Nanobody design against ankyrin repeat domain-containing protein 45

The target was ankyrin repeat domain-containing protein 45 from the carp family, Cyprinidae, possibly just one domain of it.

Target sequence: MWGQLDTLKTLVELNADFQAINFRGEKAVDVARRYGKLDCAEYLAWAEAKQSLQAFIQDVRDVIADPEKVQGKLSKEDKTVCINTCSAKSDWIHNTKNATIQDFSEQKKHLEDVLAPILLKLNTQCEN

The site was a largely helical surface, with nonpolar F56, V60, V63, A116, L119 and L120 bordered by charged D59, D62, K69, K108 and E112. The binder was a 112-residue nanobody (VHH).

Starting sequence: EVQLVESGGGLVQAGGSLRLSCVASGIGSYLFNAAWYRQPPGNERDWVATIRILRTTYADSVKGRFTVSRDNAKNTLYLQMNSLEPEDTATYYCWDMFRGIWGQGTLVTVSS

Here is the predicted structure of the unmutated complex.
Amino acid sequence: MWGQLDTLKTLVELNADFQAINFRGEKAVDVARRYGKLDCAEYLAWAEAKQSLQAFIQDVRDVIADPEKVQGKLSKEDKTVCINTCSAKSDWIHNTKNATIQDFSEQKKHLEDVLAPILLKLNTQCEN
Amino acid sequence: EVQLVESGGGLVQAGGSLRLSCVASGIGSYLFNAAWYRQPPGNERDWVATIRILRTTYADSVKGRFTVSRDNAKNTLYLQMNSLEPEDTATYYCWDMFRGIWGQGTLVTVSS
């Protein structure tokens, strides 16, 4: 119960920021690989893939919920597609056991492809 | 199949400005989640700025001087760098956080 892998699983479940880059420009997965912790590196890569999809879902939800960011550029239908697609992906994450890194990548690609026509309507402005 | 290409680097005097570009190529590359990093000569890569769909964040050392933007029609991420200092000398990299892909880098040299 005090193994390095179990500790990493606990930190990931607590949503620790394992994608942070250290002073050498390395993520936690790179450090684990450099020191030969292959089971930890494999788990961190898996957790990174899952968290990347979850983060994209949340970013979309945050954007469509903010009237200033959308400023009338999205139709009601556009917002409905965003909401429903994000919910479907969130449900997939919760209901899929034994998802692989590739499974997460395919879900991310599908989510991005479906939402791209909508999100491309939203240009980025410079903010200081 | 997805490739990031940075450009716009060069030699500039302190106090000057440069605008870097990162063009994503390959079908299905959109740069919705991307970042700029820099690697000073002989040093580690440092985070500069991140864009997540429409939200931008900046390292304290560049806040107020650097601005990230994206042109969706050109699939291009920009870094506008103003009030440049010699400490900003580095190779600047574009990072696609979604795909884990780095660009080749573009060198910025700021002279005294």

Numbering is sequential along each chain and follows no antibody scheme. All structures and binding effects here are predictions, not experimental findings. A script chose the replacements, all in the binder, and each mutant was built on and compared with the incumbent, the best design so far.

Mutant 1. Y30H/L54S/F98L altered each CDR. Y30 had rested on target E112, A116 and L120, L54 on target K69, L122 and T124, and F98 on target K108 and E112. With these in place, the target was predicted to be engaged about as well as by the incumbent, which stayed. H30 lost target L120, S54 hydrogen-bonded to target D59 and through its backbone to K69, and L98 added target F56 and a backbone hydrogen bond to K108. Gains and losses may have cancelled.

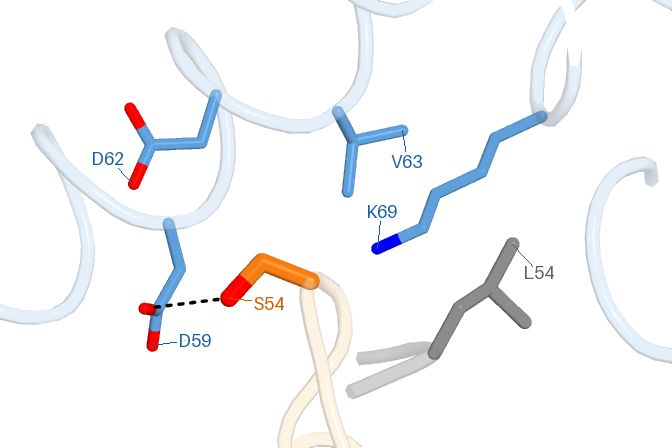
L54S near target D59, D62, V63 and K69, with the old binder laid onto the new pose; close-ups show the old side chain in gray, the new in orange and target residues in blue. Only one of the repeated predictions is pictured each time, with dashes for its possible hydrogen bonds; the text goes by what most predictions agree on, which may be fewer bonds.

Mutant 2. R52K replaced a CDR2 arginine that lay against target D59 and formed a salt bridge with it. The replacement left the predicted interaction essentially alone and was not kept. K52 still touched D59 without the bridge, while binder F98 gained a backbone hydrogen bond to target S52. The bridge seemed dispensable, at least with a positive charge retained.

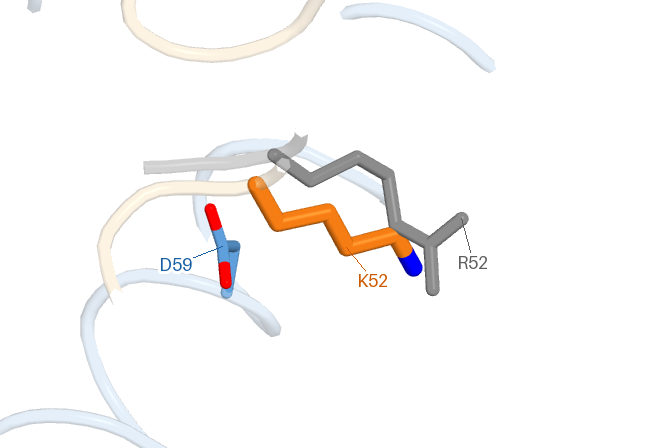
R52K beside target D59.

Mutant 3. F32A removed a CDR1 ring that had sat against target E112, A116, L119 and L120. Benchmarked against the incumbent, the variant ranked far lower for predicted binding. It had no reliable pose. A methyl group probably could not cover the nonpolar patch that the ring had buried.

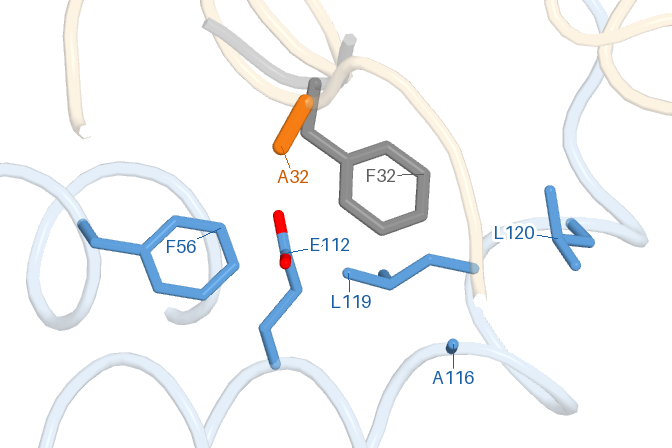
F32A laid onto the earlier pose, with target F56, E112, A116, L119 and L120.

Mutant 4. F32I/L54R/F98A changed the same ring, along with the leucine against target K69, L122 and T124 and the CDR3 ring against target K108 and E112. With this set, modelled engagement was far worse than the incumbent's. No placement was trustworthy. Losing both rings plausibly cost nonpolar packing, though the replacements could not be judged separately.

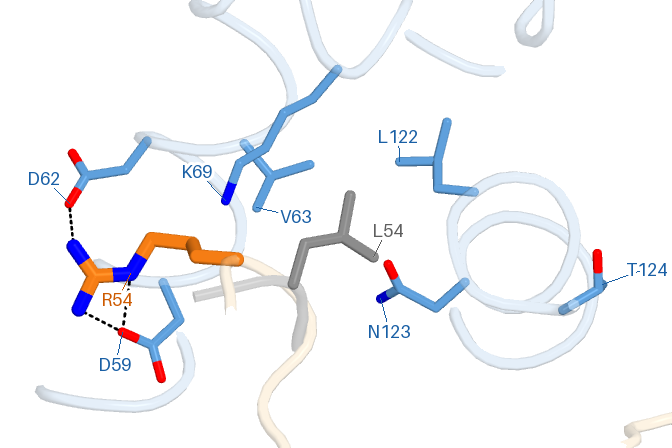
L54R with target D59, D62, V63, K69, L122, N123 and T124.

Mutant 5. Y30N/R55Q/F98W replaced the tyrosine on target E112, A116 and L120, a CDR2 arginine salt-bridged to target D62, and the ring on target K108 and E112. The combination greatly weakened the predicted interaction. The model could not place the binder with confidence. Reduced packing at 30, lost charge at 55 or crowding at 98 could each have contributed.

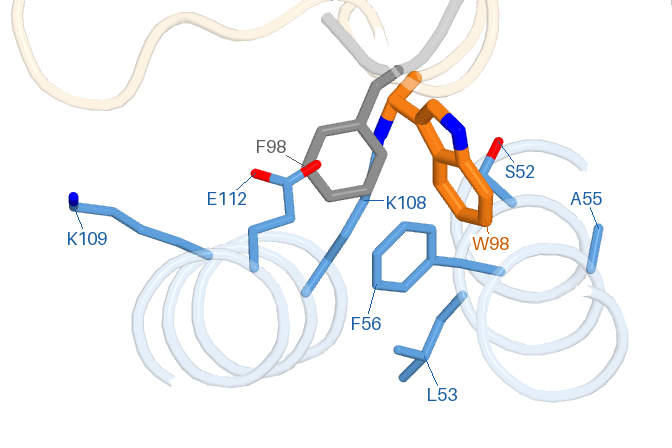
F98W with target S52, L53, A55, F56, K108, K109 and E112.

Mutant 6. G28F/Y30F/I53F introduced phenylalanine in CDR1 and CDR2. G28 had only grazed target E112 and D113, Y30 lay on target E112, A116 and L120, and I53 nestled among target F56, D59, V60, V63 and L119. Against the incumbent, the variant ranked far lower in computed binding. Its pose was uncertain. A ring may have overfilled the space at 53, or the loop may have needed glycine's flexibility at 28.

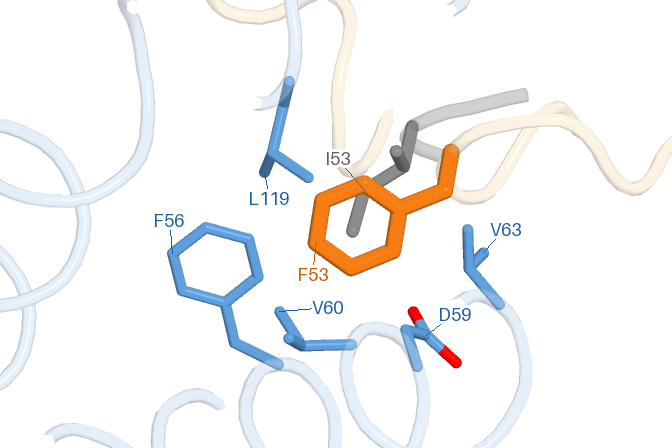
I53F among target F56, D59, V60, V63 and L119.

Mutant 7. I51L/I53N/R99N changed a CDR2 isoleucine touching target T124, the isoleucine in the target's F56/V60/V63/L119 patch, and a CDR3 arginine salt-bridged to target E112. With these replacements, the target was expected to be engaged far worse than by the incumbent. No dependable pose emerged. A polar amide in a greasy patch and a missing charge pair were both plausible causes.

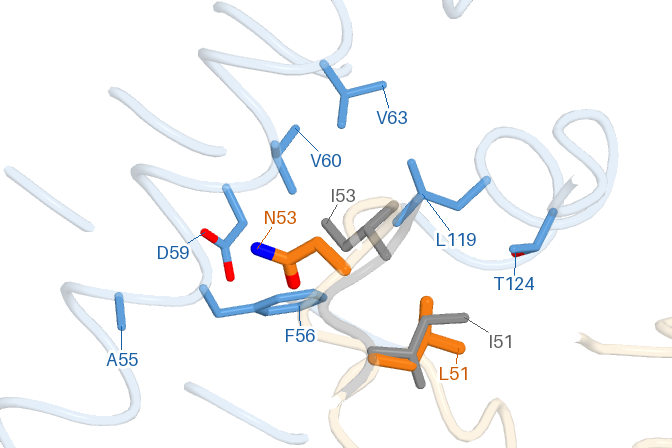
I53N and I51L laid onto the earlier pose, with target A55, F56, D59, V60, V63, L119 and T124.

Mutant 8. R99T changed only the arginine paired with target E112. This weakened the modelled interaction severely. The binder had no convincing placement. Threonine is short and neutral, so the result suggested that the long reach of a positive charge to E112 was important.

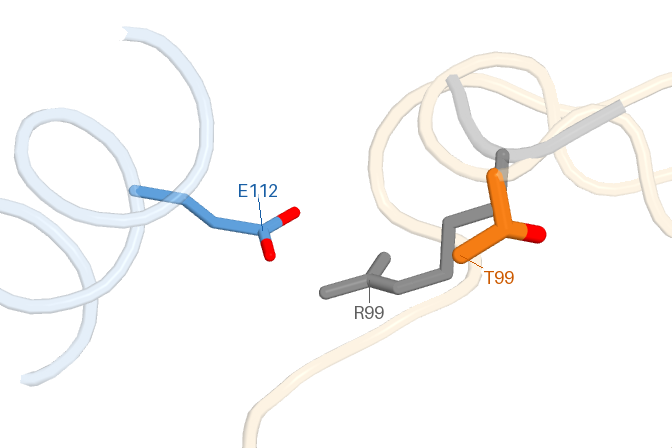
R99T laid onto the earlier pose, with target E112.

Mutant 9. F32I/I51V/R99A shrank the ring on target E112, A116, L119 and L120, the isoleucine on target T124, and the arginine bridging to target E112. Benchmarked against the incumbent, it ranked far lower for predicted binding. The pose was unreliable. Removing R99 might have sufficed, given mutant 8, so little could be learned about the other replacements.

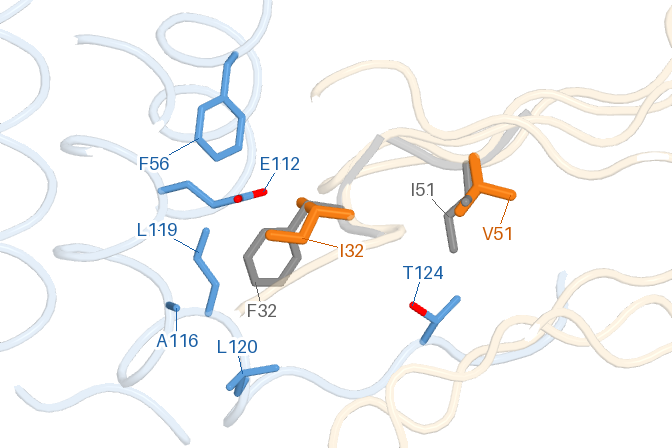
F32I and I51V laid onto the earlier pose, with target F56, E112, A116, L119, L120 and T124.

Mutant 10. L54F/Y58D/F98Y replaced the leucine on target K69, L122 and T124, a CDR2 tyrosine without steady target contact, and the ring on target K108 and E112. With these in place, predicted engagement was worse than the incumbent's, though the drop was less severe than for mutant 9. No pose was firm enough for contacts to explain it.

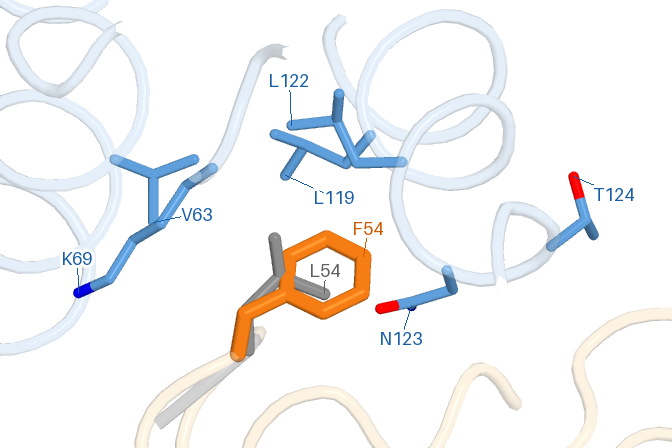
L54F with target V63, K69, L119, L122, N123 and T124.

Mutant 11. I53V trimmed one carbon from the side chain lying among target F56, D59, V60, V63 and L119. The replacement greatly weakened the predicted interaction. The model settled on no secure pose. Such a cost for so small a change suggested that this patch needed a close fit, and that valine fell short.

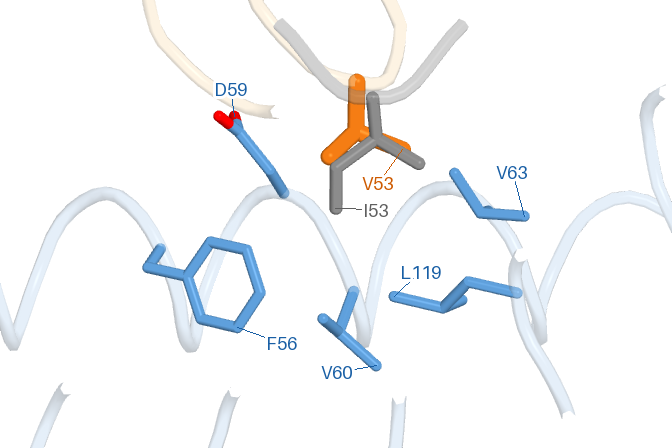
I53V among target F56, D59, V60, V63 and L119.

Mutant 12. Y30F/Y58F/R99H removed the hydroxyls from Y30, on target E112, A116 and L120, and from Y58, which had no steady partner. It also replaced the arginine paired with target E112. The variant ranked far below the incumbent in computed binding. Its placement was doubtful. Histidine, shorter and mostly uncharged, probably could not stand in for R99, although the hydroxyls were not tested alone.

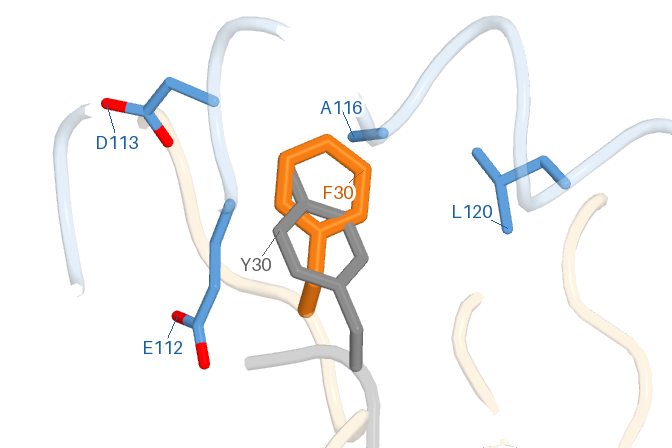
Y30F with target E112, D113, A116 and L120.

Mutant 13. I53L/L54S/W95E changed the isoleucine on target F56, D59, V60, V63 and L119, the leucine on target K69, L122 and T124, and a CDR3 tryptophan that only brushed target K27. With these in place, the target was predicted to be engaged better, and this mutant became the incumbent. Binder L53 kept the old contacts except V63, S54 again hydrogen-bonded to target D59 and through its backbone to K69, and E95 had no steady partner. Leucine preserves isoleucine's bulk and serine can donate a hydrogen bond to a carboxylate, which may have suited this spot, but no replacement was isolated.

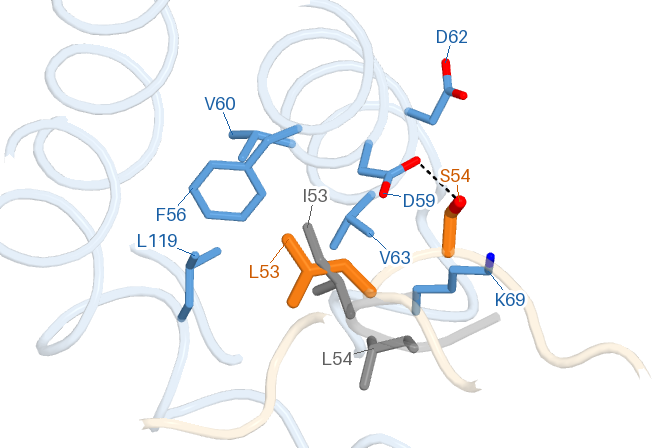
I53L and L54S with target F56, D59, V60, D62, V63, K69 and L119.

Mutant 14. F32I, now alone, replaced the ring on target E112, A116, L119 and L120. It weakened the modelled interaction greatly and was dropped. I32 no longer reached target L119, binder L53 lost target F56, and S54 lost its side-chain hydrogen bond to target D59. With mutant 3, this suggested that the broad ring both covered the patch and helped seat CDR2.

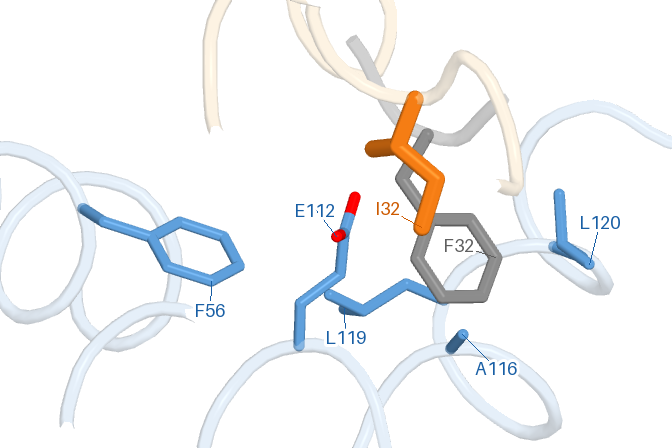
F32I with target F56, E112, A116, L119 and L120.

Mutant 15. I51M/S54R/F98D changed an isoleucine now just skimming target C126, the serine bonded to target D59 and K69, and the ring now on target F56, K108 and E112. Benchmarked against the incumbent, it ranked lower for predicted binding. M51 had no steady contact, R54 formed salt bridges with target D59 and D62, and D98 formed one with target K108 but left F56 and sat near the like-charged E112. Binder Y30 gained a hydrogen bond to target D113, while binder R52 and L53 stopped packing on target D59 and L119, respectively. Lost packing and charge repulsion may have outweighed the new bridges.

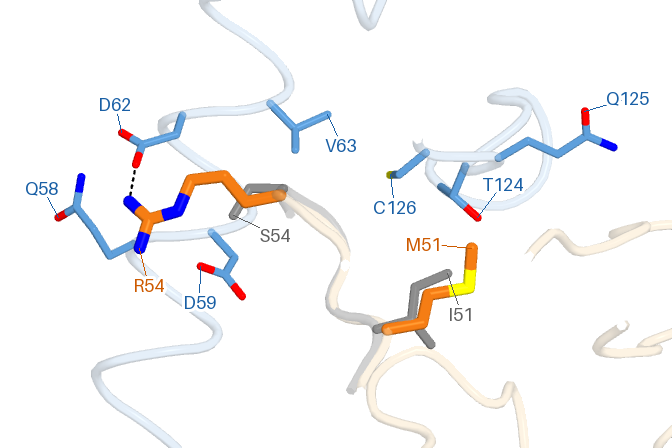
S54R and I51M with target Q58, D59, D62, V63, T124, Q125 and C126.

Mutant 16. N33Y replaced a CDR1 asparagine that had no steady target contact. With it, modelled engagement was better than the incumbent's, and the replacement was carried forward. Y33 lay against target F56 and D59 and hydrogen-bonded to D59. The pose shifted: binder L53 gained target V63 but lost L119, while R52's packing and S54's side-chain hydrogen bond to target D59 disappeared. The gain probably came from putting a large ring on underused target surface.

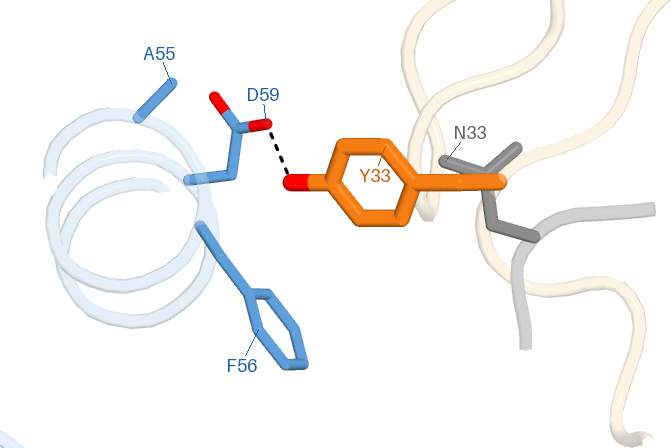
N33Y with target A55, F56 and D59.

Mutant 17. Y30H/T57E/G100L replaced the tyrosine on target E112, A116 and L120, plus a CDR2 threonine and a CDR3 glycine, neither in steady contact. The combination strengthened the predicted interaction and became the incumbent. H30 kept the packing and added side-chain and backbone hydrogen bonds to target E112, L100 settled on target E48 and A49, and E57 had no steady partner. The pose shifted again: binder F32 traded target E112 for F56, and Y33 moved onto target S52 and A55, giving up F56 and its bond to D59. Both H30 and L100 may have helped, but their shares were not separated.

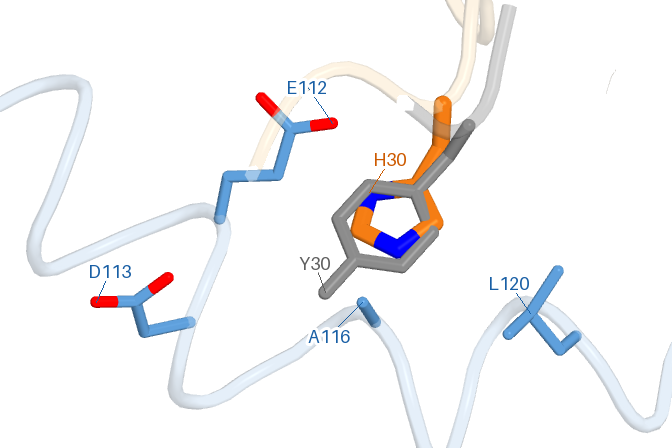
Y30H with target E112, D113, A116 and L120.

The best design overall was mutant 17, carrying Y30H/N33Y/I53L/L54S/T57E/W95E/G100L. It ranked far above the start for predicted binding, with a confidently modelled interface.

Final sequence: EVQLVESGGGLVQAGGSLRLSCVASGIGSHLFYAAWYRQPPGNERDWVATIRLSRTEYADSVKGRFTVSRDNAKNTLYLQMNSLEPEDTATYYCEDMFRLIWGQGTLVTVSS

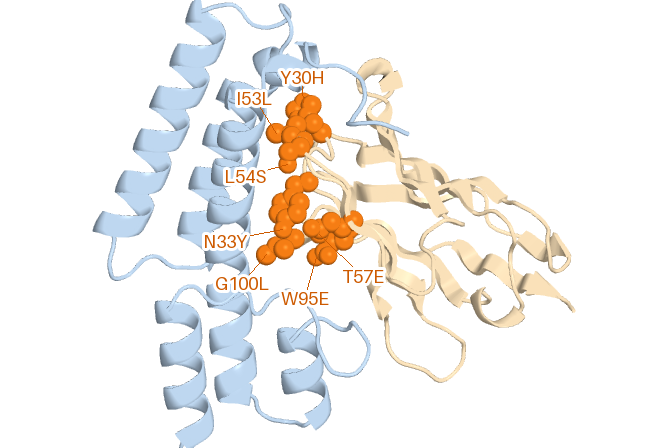
The whole final complex, with the target pale blue, the binder pale orange and side chains differing from the start as orange spheres.

The predictions favored a close-fitting nonpolar core: phenylalanine at binder 32 over target F56, A116, L119 and L120, and leucine or isoleucine at 53 against target F56, V60 and V63. They also favored arginine at 99, paired with target E112, and tyrosine at 33, finally on target S52 and A55. Smaller side chains at 32, 53 or 99 were the clearest things to avoid, each failing as a single replacement.

Support for the rest came mostly from combined replacements. The preferred model had hydrogen-bonding side chains at binder 30 and 54, facing target E112 and D59, and nonpolar ones at 98 and 100, on target F56/K108 and E48/A49. Binder E95 ended up salt-bridged to target K27, though close to the like-charged E48, and position 52 tolerated lysine for arginine. An acid at 98, beside target E112, looked best avoided, as did trading nonpolar packing for extra salt bridges.